The target is a DUF2087 domain-containing protein from Fundicoccus ignavus: MKRIERYFKEGKLTVFPRKEKNKLDVLQYFVQLIESKGEGPFTEKEINAIISDVYGDYSTIRRALVDYGYLLRDDYGAAYRLNDAMAKTEE

The starting binder is a nanobody: QVQLVESGGGSAQPGGSLRLSCAVSGSLYYILAVGWFRQAPGKQRELVARILVATGRTNYADSVKGRFTISRDNGWNTVYLQSNSLKPEDSAVYYCNVIKWDPSRRRNENYWGQGTQVTVSS

Modelled complex:
Amino acid sequence: MKRIERYFKEGKLTVFPRKEKNKLDVLQYFVQLIESKGEGPFTEKEINAIISDVYGDYSTIRRALVDYGYLLRDDYGAAYRLNDAMAKTEE
Amino acid sequence: QVQLVESGGGSAQPGGSLRLSCAVSGSLYYILAVGWFRQAPGKQRELVARILVATGRTNYADSVKGRFTISRDNGWNTVYLQSNSLKPEDSAVYYCNVIKWDPSRRRNENYWGQGTQVTVSS
């Protein structure tokens, strides 16, 4: 997670990396950020707001989160949630 | 697409330890979770321990908490299970598991190793 600090300036992401390894590190940061906001489900507006606090092109980040399976979107696009395989926290 | 090979199983005395390893090869894109399951004869396969790739969070079955520790290397090429304070009820075949996202089917896919036997005698 701290490996991505070089992409940040004053708490904002300056670039979304193209190389897969670096891209995944940034996406995993956003997973943790979304997790910190609650258990969901989230509306698209809520997801966009969470991402846009960090990076202006929130739709690129949101689509990538969905494409890589970190974020699940329902069939109608009304609700988003973290993938159960990643959000499962049992003690 | 992903191949999993377990090692480190064998026999132990009660109170002993074993370190299980899982070599992970193939495409590591879309990996969501890695973990260990076990199955004793006549029983269903049960979760033992899991690491979530995106967050690093770990999850343990109640029966192994405080005794077993899951870990991995930086590249997710090897996943470990340090199994301490072994009991006869820990005897089972232990399976490495990877959950990987399938983007075309939009669902999680489970991958399994061949299993490694752990036997704790009394």

The site spans helical target residues from Glu20 to Glu35, a patch from Val66 to Arg73, and a loop from Asn83 to Thr89. Numbering runs sequentially along each chain, without an antibody scheme. All structures and outcomes here come from computation rather than experiment. Each mutant is compared with the parent sequence, the best design so far.

## Positions 55 and 59

What does Thr55→Val/Asn59→Thr do in the binder's CDR2?

Result: The mutant is predicted to bind more weakly. Val55 rests against target Glu35, which threonine only grazed, while Thr59 loses a faint touch on the target's loop. A greasy group may suit that acidic neighbor poorly, but neither swap is isolated.

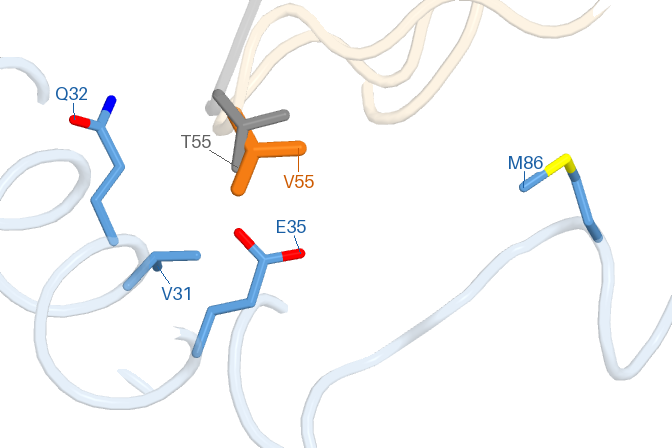
Thr55→Val near target Val31, Gln32 and Glu35, with the old side chain gray, the new one orange and target residues blue. The close-ups each come from a single predicted structure, whose polar contacts are dashed; the text counts only contacts that most of the models share.

## Positions 53 and 101

How does Val53→Tyr/Trp101→Asn, spanning CDR2 and CDR3, fare?

Result: It ranks far lower, with no reliable docking. The parent's Trp101 covers target Tyr68, Gly69 and Leu72 and hydrogen-bonds to the Asp67 backbone. Asparagine probably cannot cover that surface, though a bulky Tyr53 near target Gln28 could also interfere.

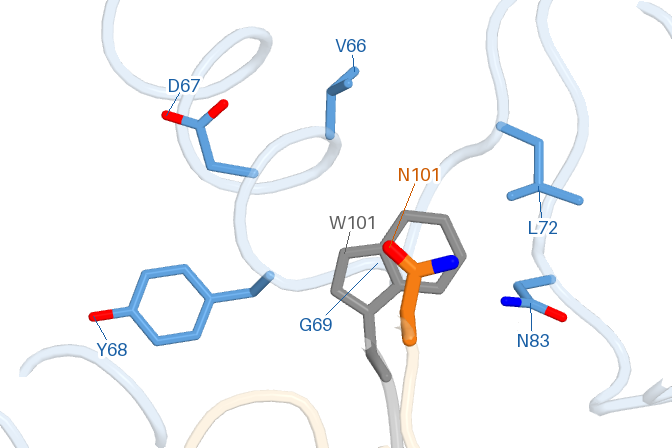
Trp101→Asn beside target Asp67, Tyr68, Gly69 and Leu72.

## Alanine at 32

What happens with Leu32→Ala in CDR1?

Result: This swap is computed to be strongly unfavorable. Leucine nestles against target Tyr70, Ala85 and Met86, and with alanine the binder finds no dependable placement. Leucine's branched hydrocarbon apparently fills space that a methyl group cannot.

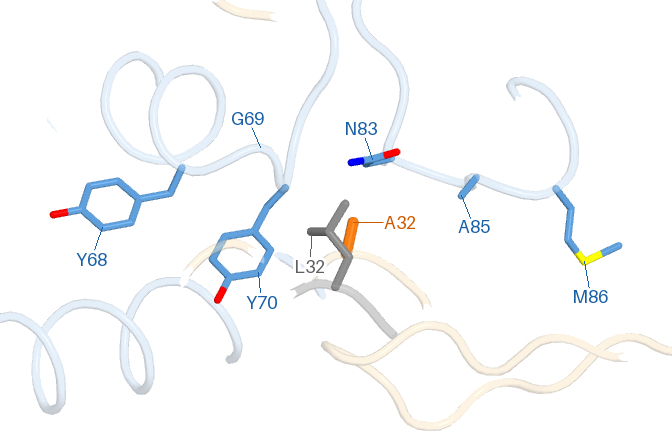
Leu32→Ala beside target Tyr70, Ala85 and Met86.

## Positions 32 and 101

What about Leu32→Gly/Trp101→Tyr?

Result: The pair is predicted to be highly deleterious, leaving the binding mode uncertain. Glycine removes the side chain facing target Tyr70, which could suffice given the alanine result, so we learn little about Tyr101.

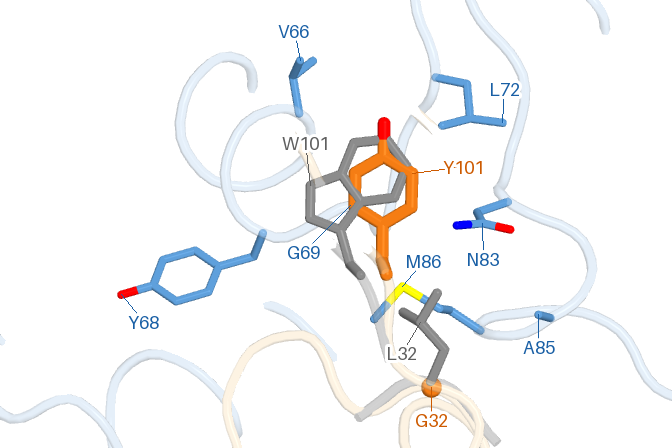
Leu32→Gly/Trp101→Tyr near target Tyr68, Leu72, Ala85 and Met86.

## Positions 32 and 59

How does Leu32→Arg/Asn59→Leu compare?

Result: It is expected to reduce affinity sharply. Arg32 hydrogen-bonds to target Tyr70 and the Tyr68 backbone but gives up Ala85, while Leu59 merely brushes Ala87. The binder shifts, and its Trp101 leaves target Leu72. New hydrogen bonds may not repay the cost of putting a charge in a nonpolar spot.

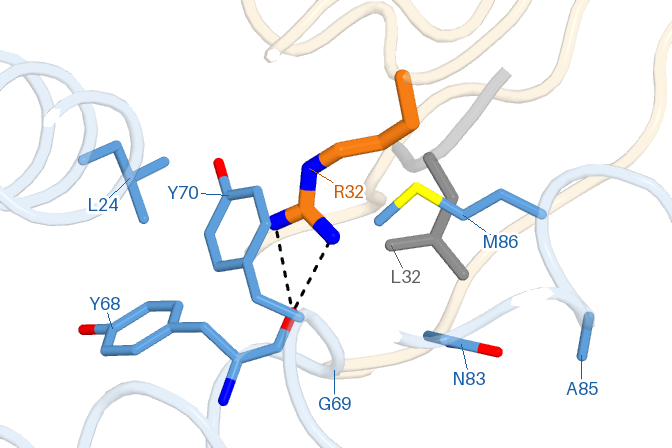
Leu32→Arg among target Tyr68, Tyr70, Ala85 and Met86.

## Positions 29 and 32

What does Tyr29→Asp/Leu32→Thr do to CDR1?

Result: The mutant ranks much lower and cannot be placed with confidence. Asp29 puts a negative charge where tyrosine lay against target Glu20, and Thr32 is shorter and more polar than leucine. Either could be responsible.

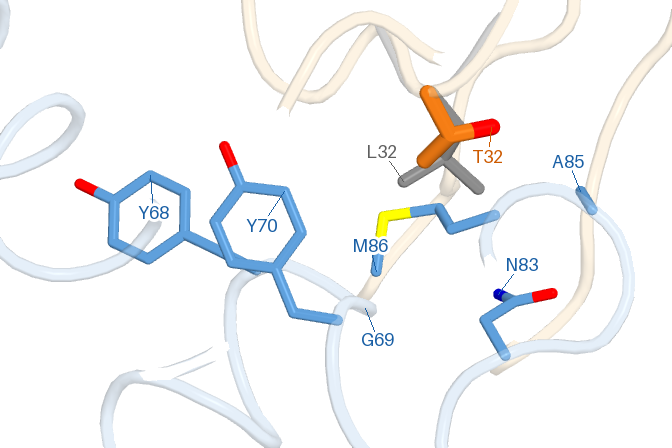
Leu32→Thr, laid onto the parent's pose, near target Tyr70, Ala85 and Met86.

## Position 99

What follows from Ile99→Val in CDR3?

Result: The mutant is predicted to bind more tightly and becomes the parent sequence. Valine keeps target Ala85 and adds Ala87 as the binder shifts. Framework Phe37 reaches Ala87 too, and binder Arg50 hydrogen-bonds to the Asp84 and Ala85 backbones, although binder Leu32 and Leu52 let go of Met86. Losing a methyl group seems to let the target's loop settle closer.

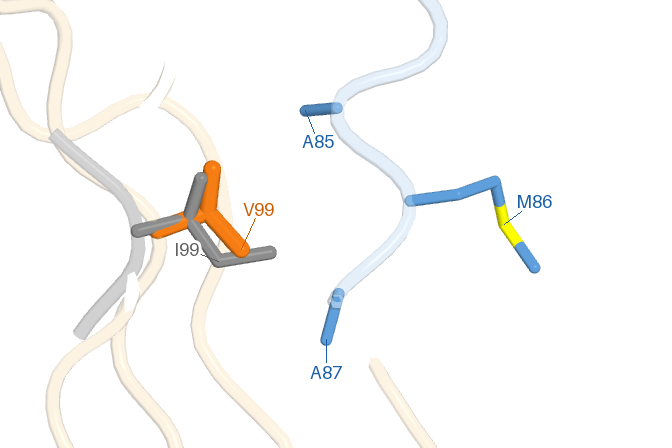
Ile99→Val beside target Ala85, Met86 and Ala87.

## Position 29

How does the new parent respond to Tyr29→Arg?

Result: The swap is computed to be unfavorable. Tyr29 now only grazes target Leu24, whereas arginine forms a salt bridge with Glu20. However, the binder moves, and its Phe37 and Arg50 lose their new loop contacts, which probably outweighs the ion pair.

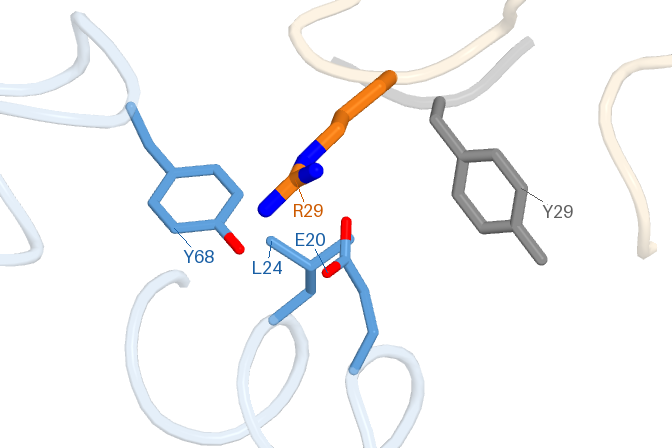
Tyr29→Arg near target Glu20, Leu24 and Tyr68.

## Positions 29 and 33

And Tyr29→His/Ala33→Pro, both in CDR1?

Result: Much weaker binding is predicted. His29 hydrogen-bonds to target Glu20, and Pro33 presses on Ala85. The binder shifts again, separating its Phe37 from Ala87, Arg50 from Asp84 and Ala54 from Gln28. Proline may distort CDR1, but its role is not isolated.

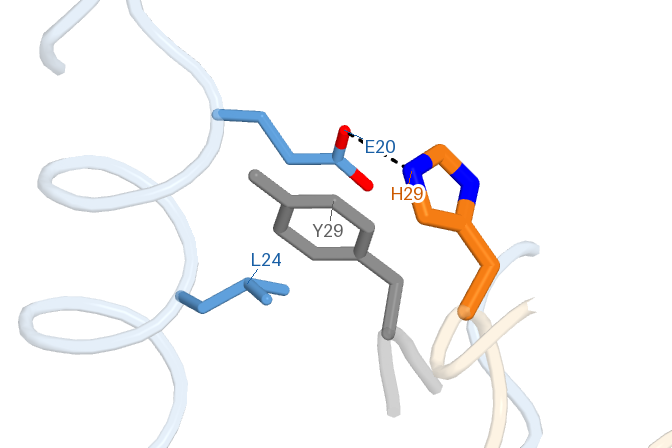
Tyr29→His near target Glu20 and Leu24.

## Serine at 32

What is the effect of Leu32→Ser?

Result: It is predicted to be severely deleterious, and no trustworthy complex emerges. Leucine still lies against target Tyr70 and Ala85 in this parent, and a small, polar serine is presumably a poor filler there.

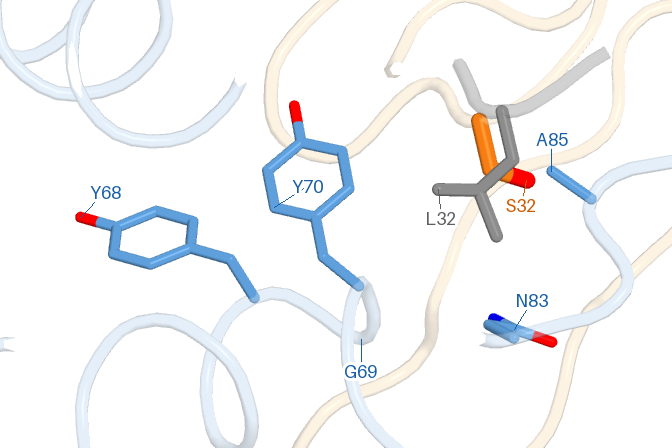
Leu32→Ser beside target Tyr70 and Ala85.

## Positions 30 and 103

What comes of Tyr30→Lys/Pro103→Phe, in CDR1 and CDR3?

Result: The pair is predicted to be roughly neutral, so the parent stays. Lys30 forfeits tyrosine's hydrogen bond to target Glu20 and most of its contact with Tyr68. Phe103 leans on Asp67, which proline only skimmed. Loss and gain may cancel, or both may be small.

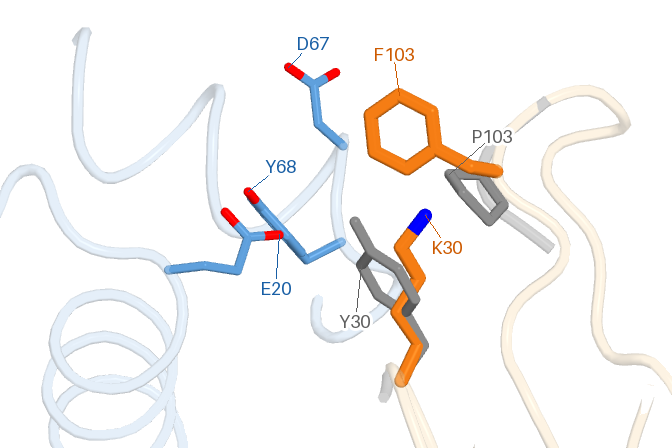
Tyr30→Lys/Pro103→Phe near target Glu20, Asp67 and Tyr68.

## Position 54

How does Ala54→Leu play out in CDR2?

Result: It ranks far below the parent. Alanine sits against target Gln28, Val31 and Tyr70, with a backbone hydrogen bond to Gln32. Leucine adds Leu24 and Met86 but loses that bond, and binder Phe37 and Arg50 lose their hold on the target's loop. The extra bulk likely wedges the binder out of position.

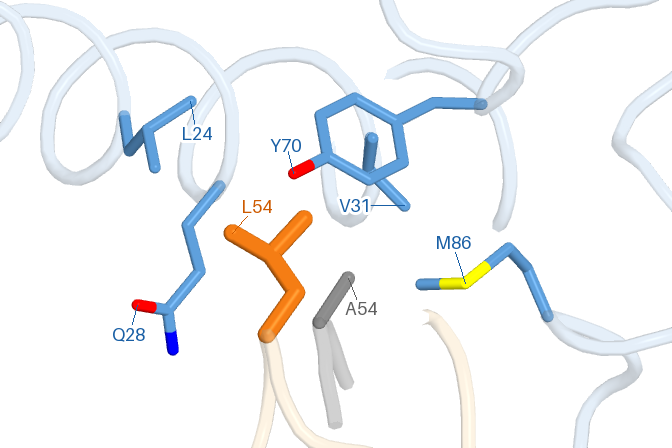
Ala54→Leu among target Leu24, Gln28, Val31, Tyr70 and Met86.

## Positions 30 and 108

What about Tyr30→Trp/Asn108→Asp?

Result: A large drop in affinity is expected, and the docking is unreliable. Tryptophan lacks tyrosine's hydroxyl, a likely partner for target Glu20, while aspartate replaces the CDR3 amide bonded to target Asn83 with a charge. Their effects cannot be separated.

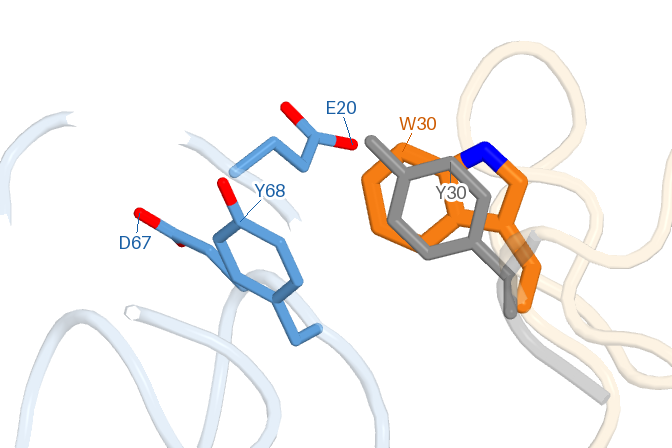
Tyr30→Trp, laid onto the parent's pose, near target Glu20, Asp67 and Tyr68.

## Positions 29 and 103

What does Tyr29→Leu/Pro103→Gln bring?

Result: It is expected to enhance affinity, and both swaps enter the parent sequence. Leu29 lies against target Glu20, Lys21 and Leu24, and neighboring binder Tyr30 settles onto Glu20 and Leu24. Gln103 hydrogen-bonds to the target's Asp67 backbone, a bond proline cannot donate. Leucine plausibly suits the hydrocarbon stems of those charged residues, but either swap could drive the gain.

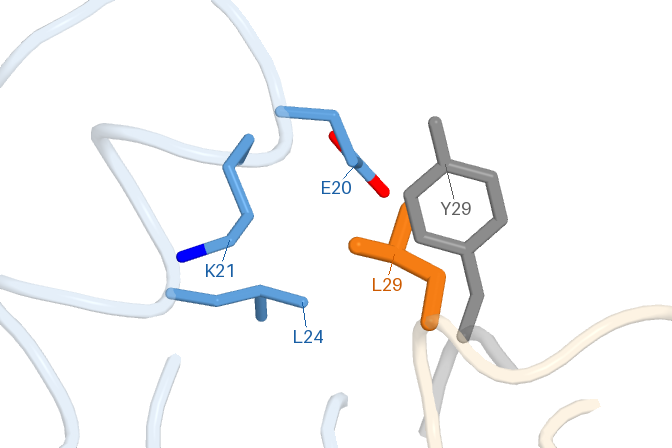
Tyr29→Leu beside target Glu20, Lys21 and Leu24.

## Positions 55 and 101

How does Thr55→Gln/Trp101→Phe fare?

Result: This mutant ranks lower. Gln55 touches target Val31 and makes a backbone hydrogen bond with Gln32. Phe101 still covers target Tyr68, Gly69 and Leu72 but lacks the indole NH for bonding to Asp67. Binder Leu29 also loses Leu24, and Tyr30 loses Glu20. The missing indole bond may contribute, though it is not tested alone.

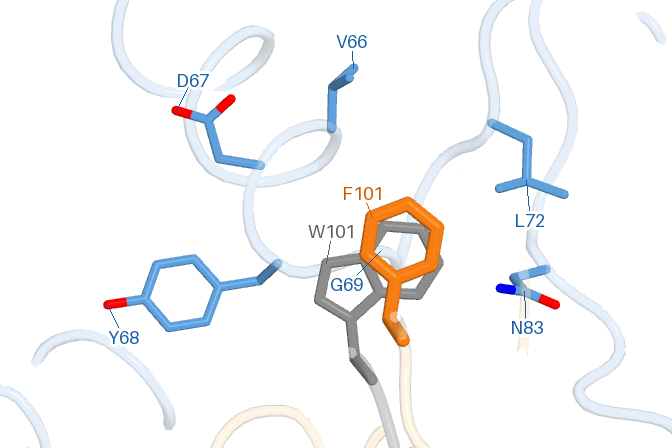
Trp101→Phe beside target Asp67, Tyr68, Gly69 and Leu72.

## Position 108

What does Asn108→Gln change?

Result: Predicted binding is about the same, and the parent is kept. Glutamine retains the hydrogen bond to target Asn83, touches Ala85 and bonds to the Met86 backbone. Meanwhile binder Trp101 leaves Leu72 and Gln103 loses its Asp67 bond, apparently offsetting those gains.

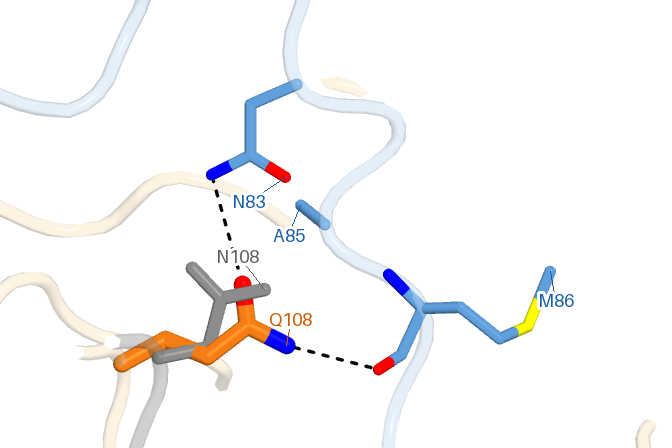
Asn108→Gln near target Asn83, Ala85 and Met86.

## What the target wants

The best design carries Tyr29→Leu/Ile99→Val/Pro103→Gln and ranks far above the start, with a confidently predicted interface: QVQLVESGGGSAQPGGSLRLSCAVSGSLLYILAVGWFRQAPGKQRELVARILVATGRTNYADSVKGRFTISRDNGWNTVYLQSNSLKPEDSAVYYCNVVKWDQSRRRNENYWGQGTQVTVSS

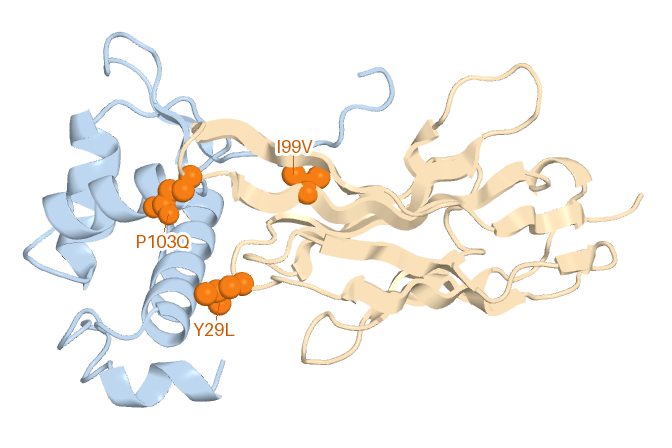
The final complex, with the target pale blue, the binder pale orange and side chains differing from the start as orange spheres.

The predictions favor a snug nonpolar center. Keep binder Leu32 against target Tyr70 and Ala85, and small Ala54 against Gln28, Val31 and Tyr70. Valine at 99 is preferred to isoleucine, apparently letting binder Phe37 and Arg50 engage the target's loop. Trp101 supplies both an aromatic face and a hydrogen bond to the Asp67 backbone, although it was never replaced alone.

Toward the edges, the predictions favor Leu29 on the target's helix together with Gln103 at Asp67. An amide at binder position 108, either asparagine or glutamine, suits target Asn83. The final model also has salt bridges from binder Arg57 to Glu35 and Arg106 to Asp67, both untested.

Avoid small or polar residues at 32, bulk at 54, and added contacts that pull the binder off the target's loop, as the Arg29 salt bridge appears to do.